The target is a DUF982 domain-containing protein from Labrys: MSTIPFHHPVSFRLGKGRVVVVRSVQEALDFLDNRWPEVGDDLYIAARSACLEALMDPGKAKAARYAFIDALGEAGLEPAFEFGFMAAMANSSRHRMSS

The starting binder is a nanobody, numbered sequentially: QVQLVESGGGLVQAGGSLRLSCAASGSISSFNAMGWYRQAPGKERELVAAIFNDGLTFYADSVKGRFTISRDNAKNTVYLQMNSLKPEDTAVYYCNFLNIIKSPGSISLTQYWGKGTPVTVSS

The two are predicted to dock like this:
């Protein structure tokens, strides 16, 4: 089964400033099923459902990404950016703008 | 080894109905999802409907309200009830079975495919 990538990675803090980067539907589902805090609520269920749908229909990967971000917010795992990740994105933007 | 056997395809007039069945044969402990895909000549294969072991269902927009996916857990069988059939539903229909094996820090995925059952909807 081929990896179903997100259009943009999802980054968030876990623990003492550690940043987790999730790049695919499979990685998001792995986190939801194996790394999620003890209590999942409505947005966790919706995110897991959206990721499962995207496994069967890759055209749904963008919806799964948004649902995953919403679930992170519900769990207090707010989006965050690693230093190196932000620098890489900034460099890519300058390169494209110079075209 | 899991083998999926489709049945119920055939020729039907527009507005008619067909019921597809997909039964798993061999030794099966569990499965997480089953789905129906279809491929018409010259087109990419597309998801038609999916059902998960918790009862969650998904449908392609083109079939919502006309098709119903269901399962019989005692028989390890998934059905697709196709009503109000249209010529554009003409395709080969494939059953797909997805197993998700979860371990701490890991997810393993296995897909199984049926051979396909042709459906022709005449105008």
């Amino acid at each position: 089964m081929s990896t179903i990538p997100f259009h943009h990675p999802v980054s968030f803090r876990l623990g003492k400033g550690r940043v987790v980067v999730v790049r695919s539907v499979q990685e998001a589902l792995d986190f939801l099923d194996n790394r999620w805090p003890e209590v999942g609520d409505d947005l966790y269920i919706a995110a897991r459902s959206a990721c499962l749908e995207a496994l069967m229909d890759p055209g749904k990967a963008k919806a799964a990404r948004y649902a995953f971000i919403d679930a992170l917010g519900e769990a207090g795992l707010e989006p965050a950016f690693e230093f190196g990740f932000m620098a890489a994105m900034a460099n890519s933007s300058r390169h494209r703008m110079s075209s | 080894q899991v083998q999926l056997v489709e049945s119920g395809g055939g020729l039907v007039q527009a507005g008619g109905s067909l019921r597809l069945s997909c039964a798993a044969s061999g030794s099966i402990s569990s499965f997480n999802a089953m789905g129906w895909y279809r491929q018409a000549p010259g087109k990419e294969r597309e998801l038609v409907a999916a059902i998960f072991n918790d009862g969650l269902t998904f449908y392609a927009d083109s079939v919502k309200g006309r098709f119903t996916i269901s399962r019989d857990n005692a028989k390890n069988t998934v059905y697709l009830q196709m009503n109000s059939l249209k010529p554009e539903d003409t395709a080969v229909y494939y059953c797909n079975f997805l197993n998700i094996i979860k371990s701490p820090g890991s997810i393993s995925l296995t897909q199984y495919w049926g051979k396909g059952t042709p459906v022709t909807v005449s105008s």

The site is mostly helical. Target Met56 sits among the nanobody's CDR loops and framework, with target Ser49, Leu52, Glu53 and Leu55 nearby, while CDR3 reaches target Met1, Leu29 and Asp30. Every structure and binding outcome here is computed, not measured. Each step edits the template, the best binder so far.

## Step 1: Position 96

Binder Asn96, in CDR3, grazes target Met56. Would you keep phenylalanine in its place?

Drop it; predicted binding suffers. No reliable pose emerges, but a ring may crowd Met56.

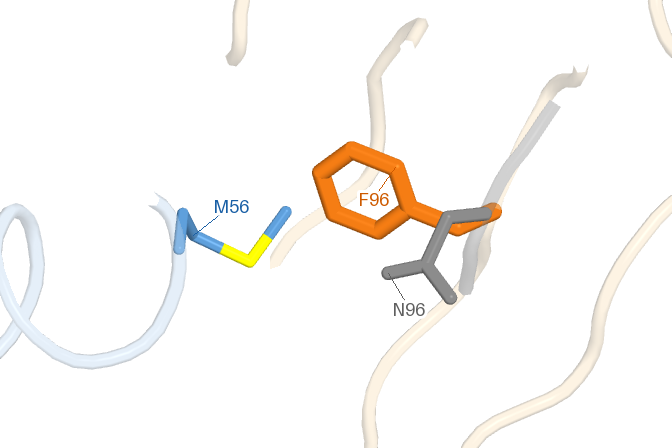
Phenylalanine in place of Asn96, overlaid on the template's pose near target Met56, with the old side chain gray, the new orange and target residues blue. These views use one predicted model apiece and draw its polar contacts as dashes; the text goes by what most predictions agree on, which may be fewer bonds.

## Step 2: Position 58

Binder Phe58, in CDR2, rests against target Ser49 and Glu53. Is binding better or worse with glutamate in its place?

Far worse, by prediction, with no dependable pose. Losing the ring's packing is a likely cause.

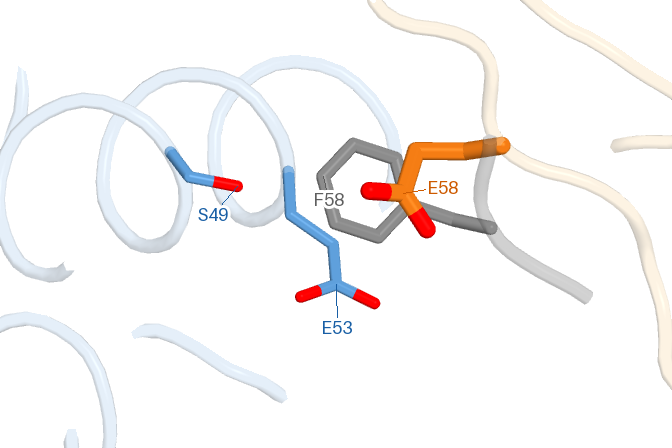
Glutamate in place of Phe58, beside target Ser49 and Glu53.

## Step 3: Position 58

How does binding shift, if at all, with tyrosine in place of Phe58, against the same target pair?

It is predicted to fall sharply, and the pose is uncertain. Tyrosine adds only a hydroxyl, suggesting little tolerance for extra length or polarity.

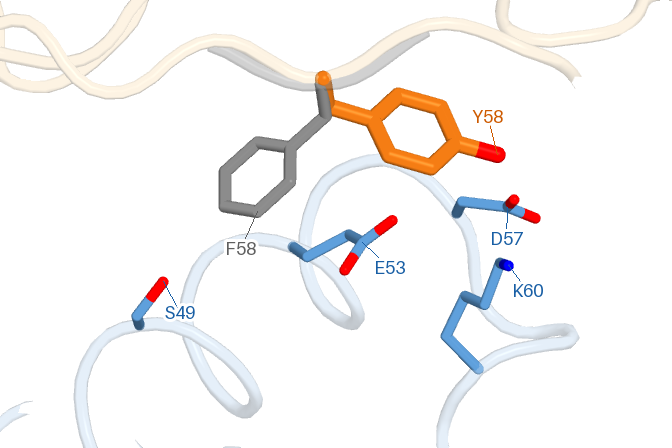
Tyrosine in place of Phe58, overlaid near target Ser49, Glu53, Asp57 and Lys60.

## Step 4: Positions 58, 102 and 107

Binder Lys102 brushes target Asp33, and binder Ile107 meets target Leu29 and Asp30. Would you keep arginine in place of Phe58, glutamine in place of Lys102 and histidine in place of Ile107?

Drop them; modelled binding suffers badly. Without a trustworthy pose, the edits' effects cannot be separated.

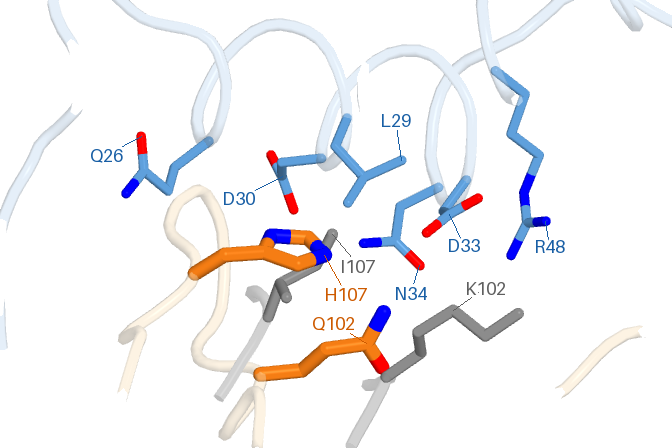
Histidine in place of Ile107 and glutamine in place of Lys102, near target Leu29, Asp30 and Asp33.

## Step 5: Position 35

Binder Gly35, in CDR1, just reaches target Met56. Would isoleucine in its place bind better or worse?

Much worse, the prediction says, with no settled pose. A branched side chain may take space that Met56 needs.

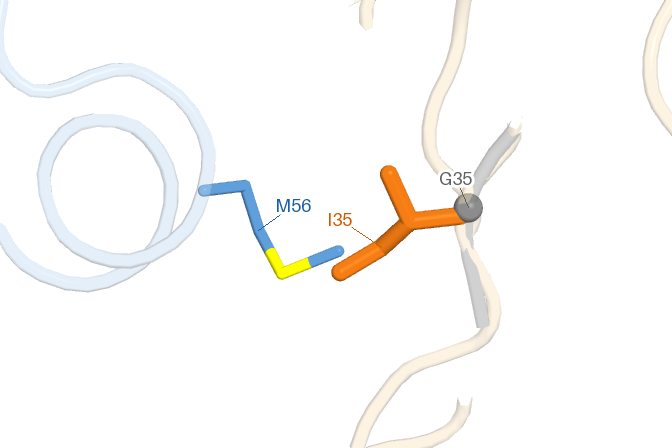
Isoleucine in place of Gly35, overlaid near target Met56.

## Step 6: Positions 52, 98 and 105

Binder Phe52 contacts target Leu52 and Met56, binder Leu98 contacts target Leu55 and Met56, and binder Gly105 skims target Asp30. How does binding shift with arginine in place of Phe52, phenylalanine in place of Leu98 and aspartate in place of Gly105?

Computed binding drops steeply, leaving no reliable pose. Charge on a hydrophobic patch could be responsible, though no edit is isolated.

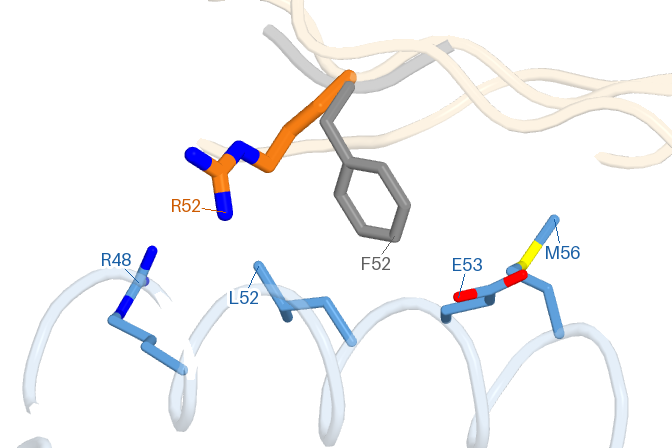
Arginine in place of Phe52, overlaid near target Arg48, Leu52, Glu53 and Met56.

## Step 7: Position 98

Would you keep phenylalanine alone in place of Leu98, which lies against target Leu55 and Met56?

Keep it; predicted binding improves, and this becomes the template. The ring retains both contacts and adds target Met1, probably filling the space more fully. Binder Phe31 and Leu56 also gain contact with target Leu52.

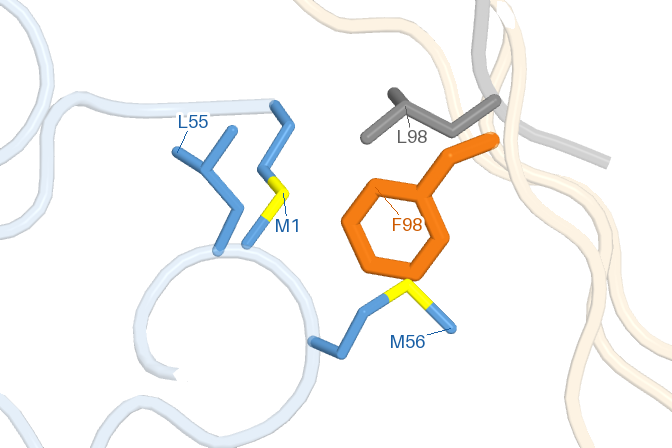
Phenylalanine in place of Leu98, with target Met1, Leu55 and Met56.

## Step 8: Position 57

Binder Thr57, in CDR2, has no lasting target contact. Is alanine in its place better or worse?

Neither; expected binding is similar, so the template stays. Alanine makes no steady contact either, although binder Phe98 loses its packing against target Leu55.

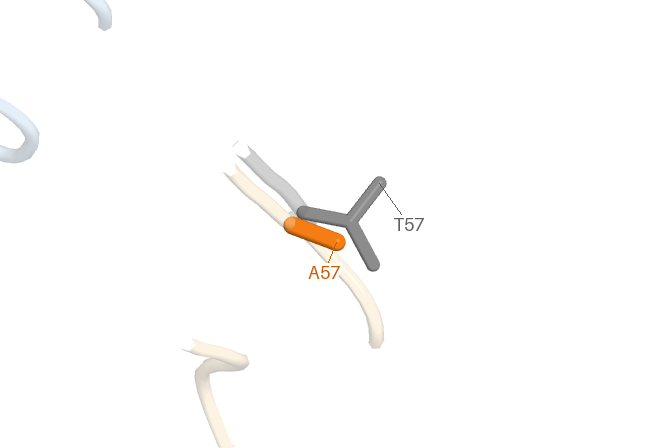
Alanine in place of Thr57, with no target residue close enough to draw.

## Step 9: Positions 31, 58 and 98

Binder Phe31 and Phe58 now both touch target Leu52, and binder Phe98 spans target Met1, Leu55 and Met56. How does binding shift with isoleucine in place of both Phe31 and Phe58, and leucine in place of Phe98?

It shifts far downward in the model. Ile31 loses steady contact, Ile58 holds only target Glu53, and Leu98 merely grazes target Met1 and Met56. Losing these rings probably outweighs a new salt bridge from binder Asp54 to target Arg48.

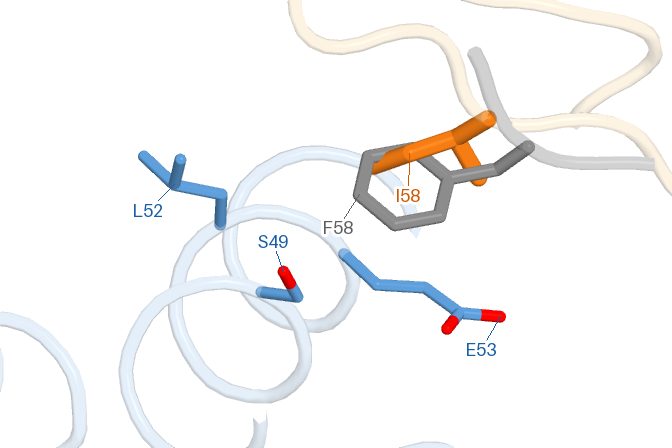
Isoleucine in place of Phe58, with target Ser49, Leu52 and Glu53.

## Step 10: Positions 52, 98 and 107

Binder Phe52 and Phe98 share target Met56, while binder Ile107 meets target Gln26, Leu29 and Asp30. Would you keep tryptophan in place of Phe52, with leucine in place of both Phe98 and Ile107?

Keep them; computed binding improves, and all enter the template. Trp52 covers target Leu52, Met56 and now Leu55, Leu98 retains only Met56, and Leu107 keeps isoleucine's partners. Binder Asp54 pairs with target Arg48, and binder Lys102 trades target Asp33 for Asn34. The larger ring may compensate for the smaller Leu98, but the credit belongs to the set.

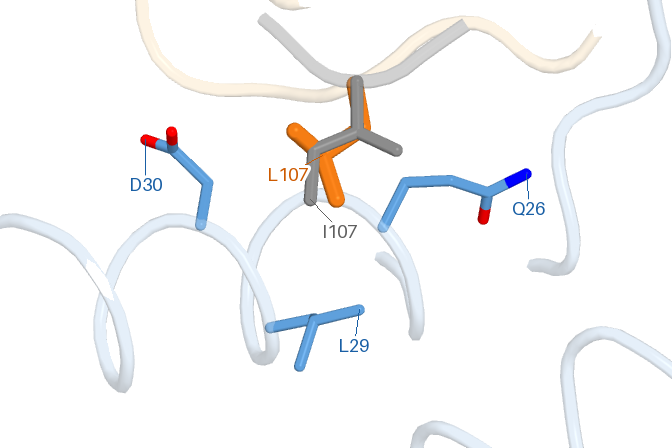
Leucine in place of Ile107, with target Gln26, Leu29 and Asp30.

## Step 11: Position 58

Binder Phe58 lies across target Ser49, Leu52 and Glu53. Is arginine in its place better or worse?

Far worse, as predicted, with no convincing pose. A possible attraction to Glu53 apparently cannot replace the ring's fit.

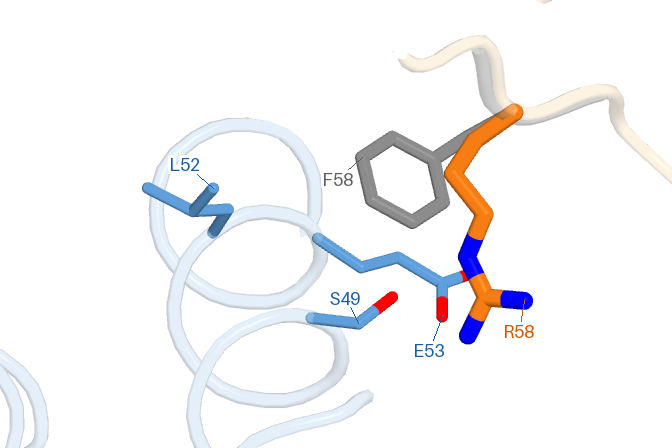
Arginine in place of Phe58, overlaid near target Ser49, Leu52 and Glu53.

## Step 12: Positions 33, 58 and 109

Binder Ala33 touches target Met56, and binder Leu109 touches target Leu55. How does binding shift with leucine in place of both Ala33 and Phe58, and asparagine in place of Leu109?

Predicted binding plunges, and the pose is unresolved. Crowding and lost hydrophobic contact could both contribute.

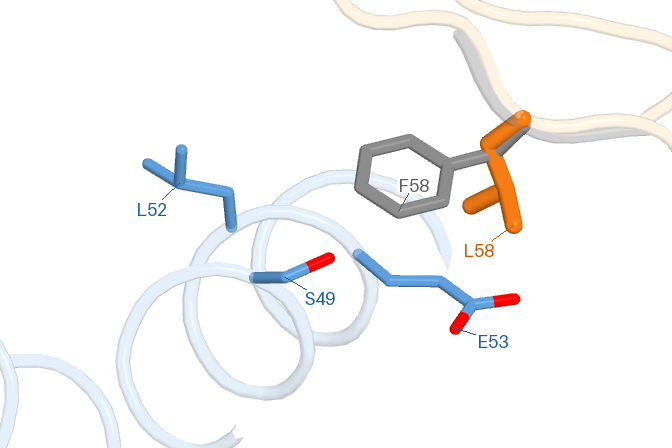
Leucine in place of Phe58, overlaid near target Ser49, Leu52 and Glu53.

## Step 13: Positions 58, 107 and 108

Binder Leu107 rests on target Gln26, Leu29 and Asp30; its neighbor Ser108 has no steady partner. Would you keep lysine in place of Phe58, histidine in place of Leu107 and tryptophan in place of Ser108?

Drop them; expected binding suffers greatly, with no reliable pose. Losing Phe58 may be explanation enough.

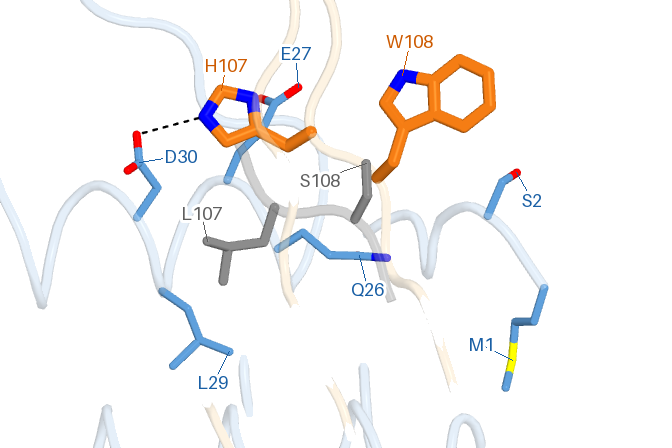
Histidine in place of Leu107 and tryptophan in place of Ser108, near target Met1, Gln26, Leu29 and Asp30.

## Step 14: Position 109

Binder Leu109, in CDR3, sits against target Leu55. Is arginine in its place better or worse?

Much worse, in the model. Arginine only skims target Ser2, Ile4, Leu55 and Pro58, and binder Lys102 loses its hydrogen bond to target Asn34. Charge probably suits this nonpolar spot poorly.

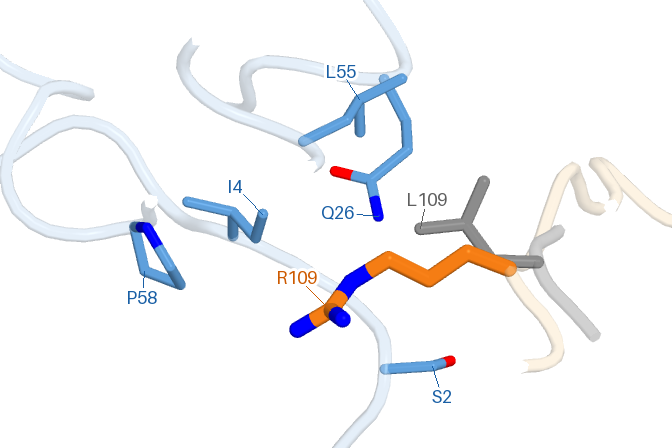
Arginine in place of Leu109, with target Ser2, Ile4, Leu55 and Pro58.

## Step 15: Position 34

Binder Met34, in CDR1, scarcely reaches target Met56. How does binding shift with phenylalanine in its place?

It shifts upward by prediction, and Phe34 joins the template. Its own contact stays marginal, but binder Phe31 regains target Leu52, and binder Leu98 gains target Met1 and Leu55. Some contacts with target Asn34, Arg48 and Ser49 lapse. The benefit may be indirect, through packing within the nanobody.

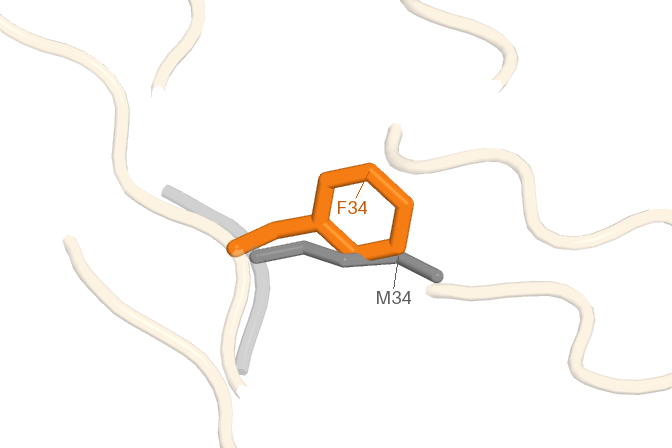
Phenylalanine in place of Met34, with no target residue close enough to draw.

## Step 16: Position 34

Would you keep leucine in place of Phe34, which only brushes target Met56?

Drop it; predicted binding suffers severely. Leucine brushes Met56 too, but binder Phe31 and Leu56 lose target Leu52, and binder Leu98 loses target Met1, despite gains elsewhere. This side chain's shape may position the loops.

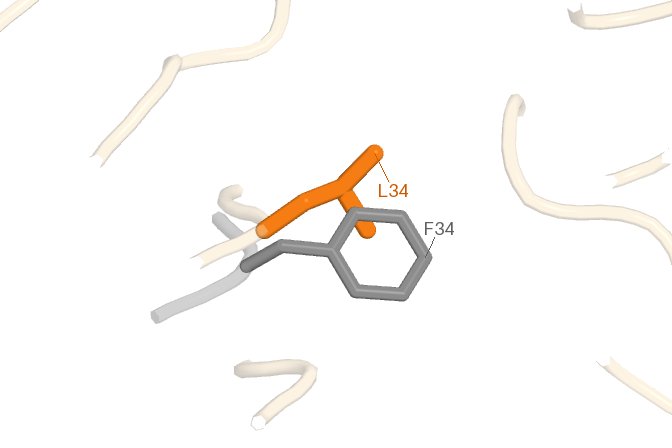
Leucine in place of Phe34, with no target residue in view.

## Step 17: Position 96

Binder Asn96 still grazes target Met56. Is arginine in its place better or worse?

Neither; modelled binding is similar, and Asn96 stays. Arginine hydrogen-bonds to the backbone of target Leu55 without evident benefit. Its flexibility may let it fit where phenylalanine's rigid ring does not.

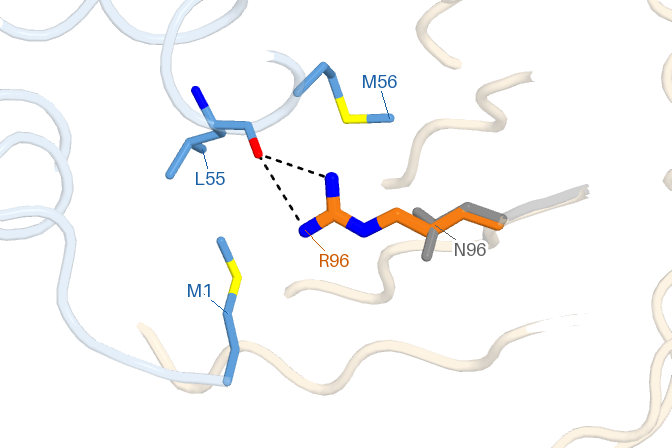
Arginine in place of Asn96, with target Met1, Leu55 and Met56.

## Step 18: Position 56

Binder Leu56, in CDR2, contacts target Ser49 and Leu52. How does binding shift with tryptophan in its place?

Computed binding falls a long way. Tryptophan meets target Ile45 instead, and binder Phe58 loses target Leu52. The bulk probably disrupts central packing, even though the salt bridge to target Arg48 returns.

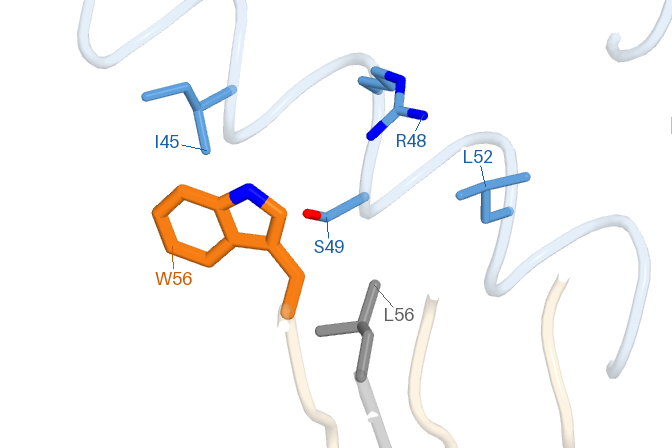
Tryptophan in place of Leu56, with target Ile45, Arg48, Ser49 and Leu52.

## What the predictions favor

The best design comes from step 15. It carries Phe34, Trp52 and Leu107 and is predicted to bind far better than the start: QVQLVESGGGLVQAGGSLRLSCAASGSISSFNAFGWYRQAPGKERELVAAIWNDGLTFYADSVKGRFTISRDNAKNTVYLQMNSLKPEDTAVYYCNFLNIIKSPGSLSLTQYWGKGTPVTVSS

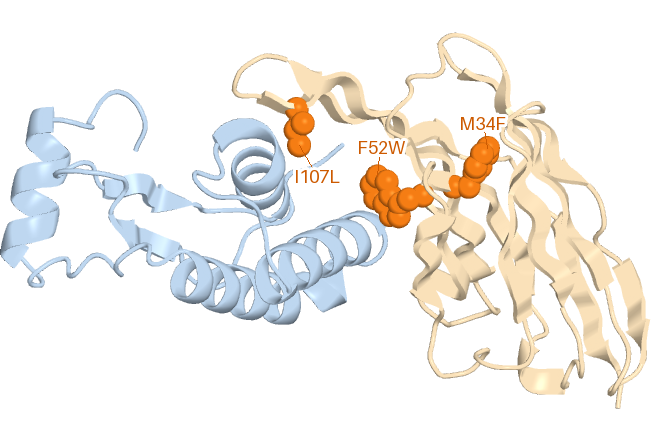
The final complex, with the target pale blue, the binder pale orange and changed side chains as orange spheres.

The predictions favor close hydrophobic packing around target Leu52, Leu55 and Met56. On the binder, that means phenylalanine at 58, an aromatic ring at 52, leucine at 56 and 109, and leucine or phenylalanine at 98, with Phe34 apparently helping indirectly. Small Ala33 and Gly35 seem to leave room for target Met56, whose backbone hydrogen-bonds to binder Tyr37, while binder Leu107 covers target Leu29 and Asp30.

They disfavor replacing binder Phe58, even with tyrosine, as well as extra bulk at 35 or 56, leucine at 34, phenylalanine at 96 and arginine at 109. A salt bridge gained at the expense of central packing is not expected to repay the loss.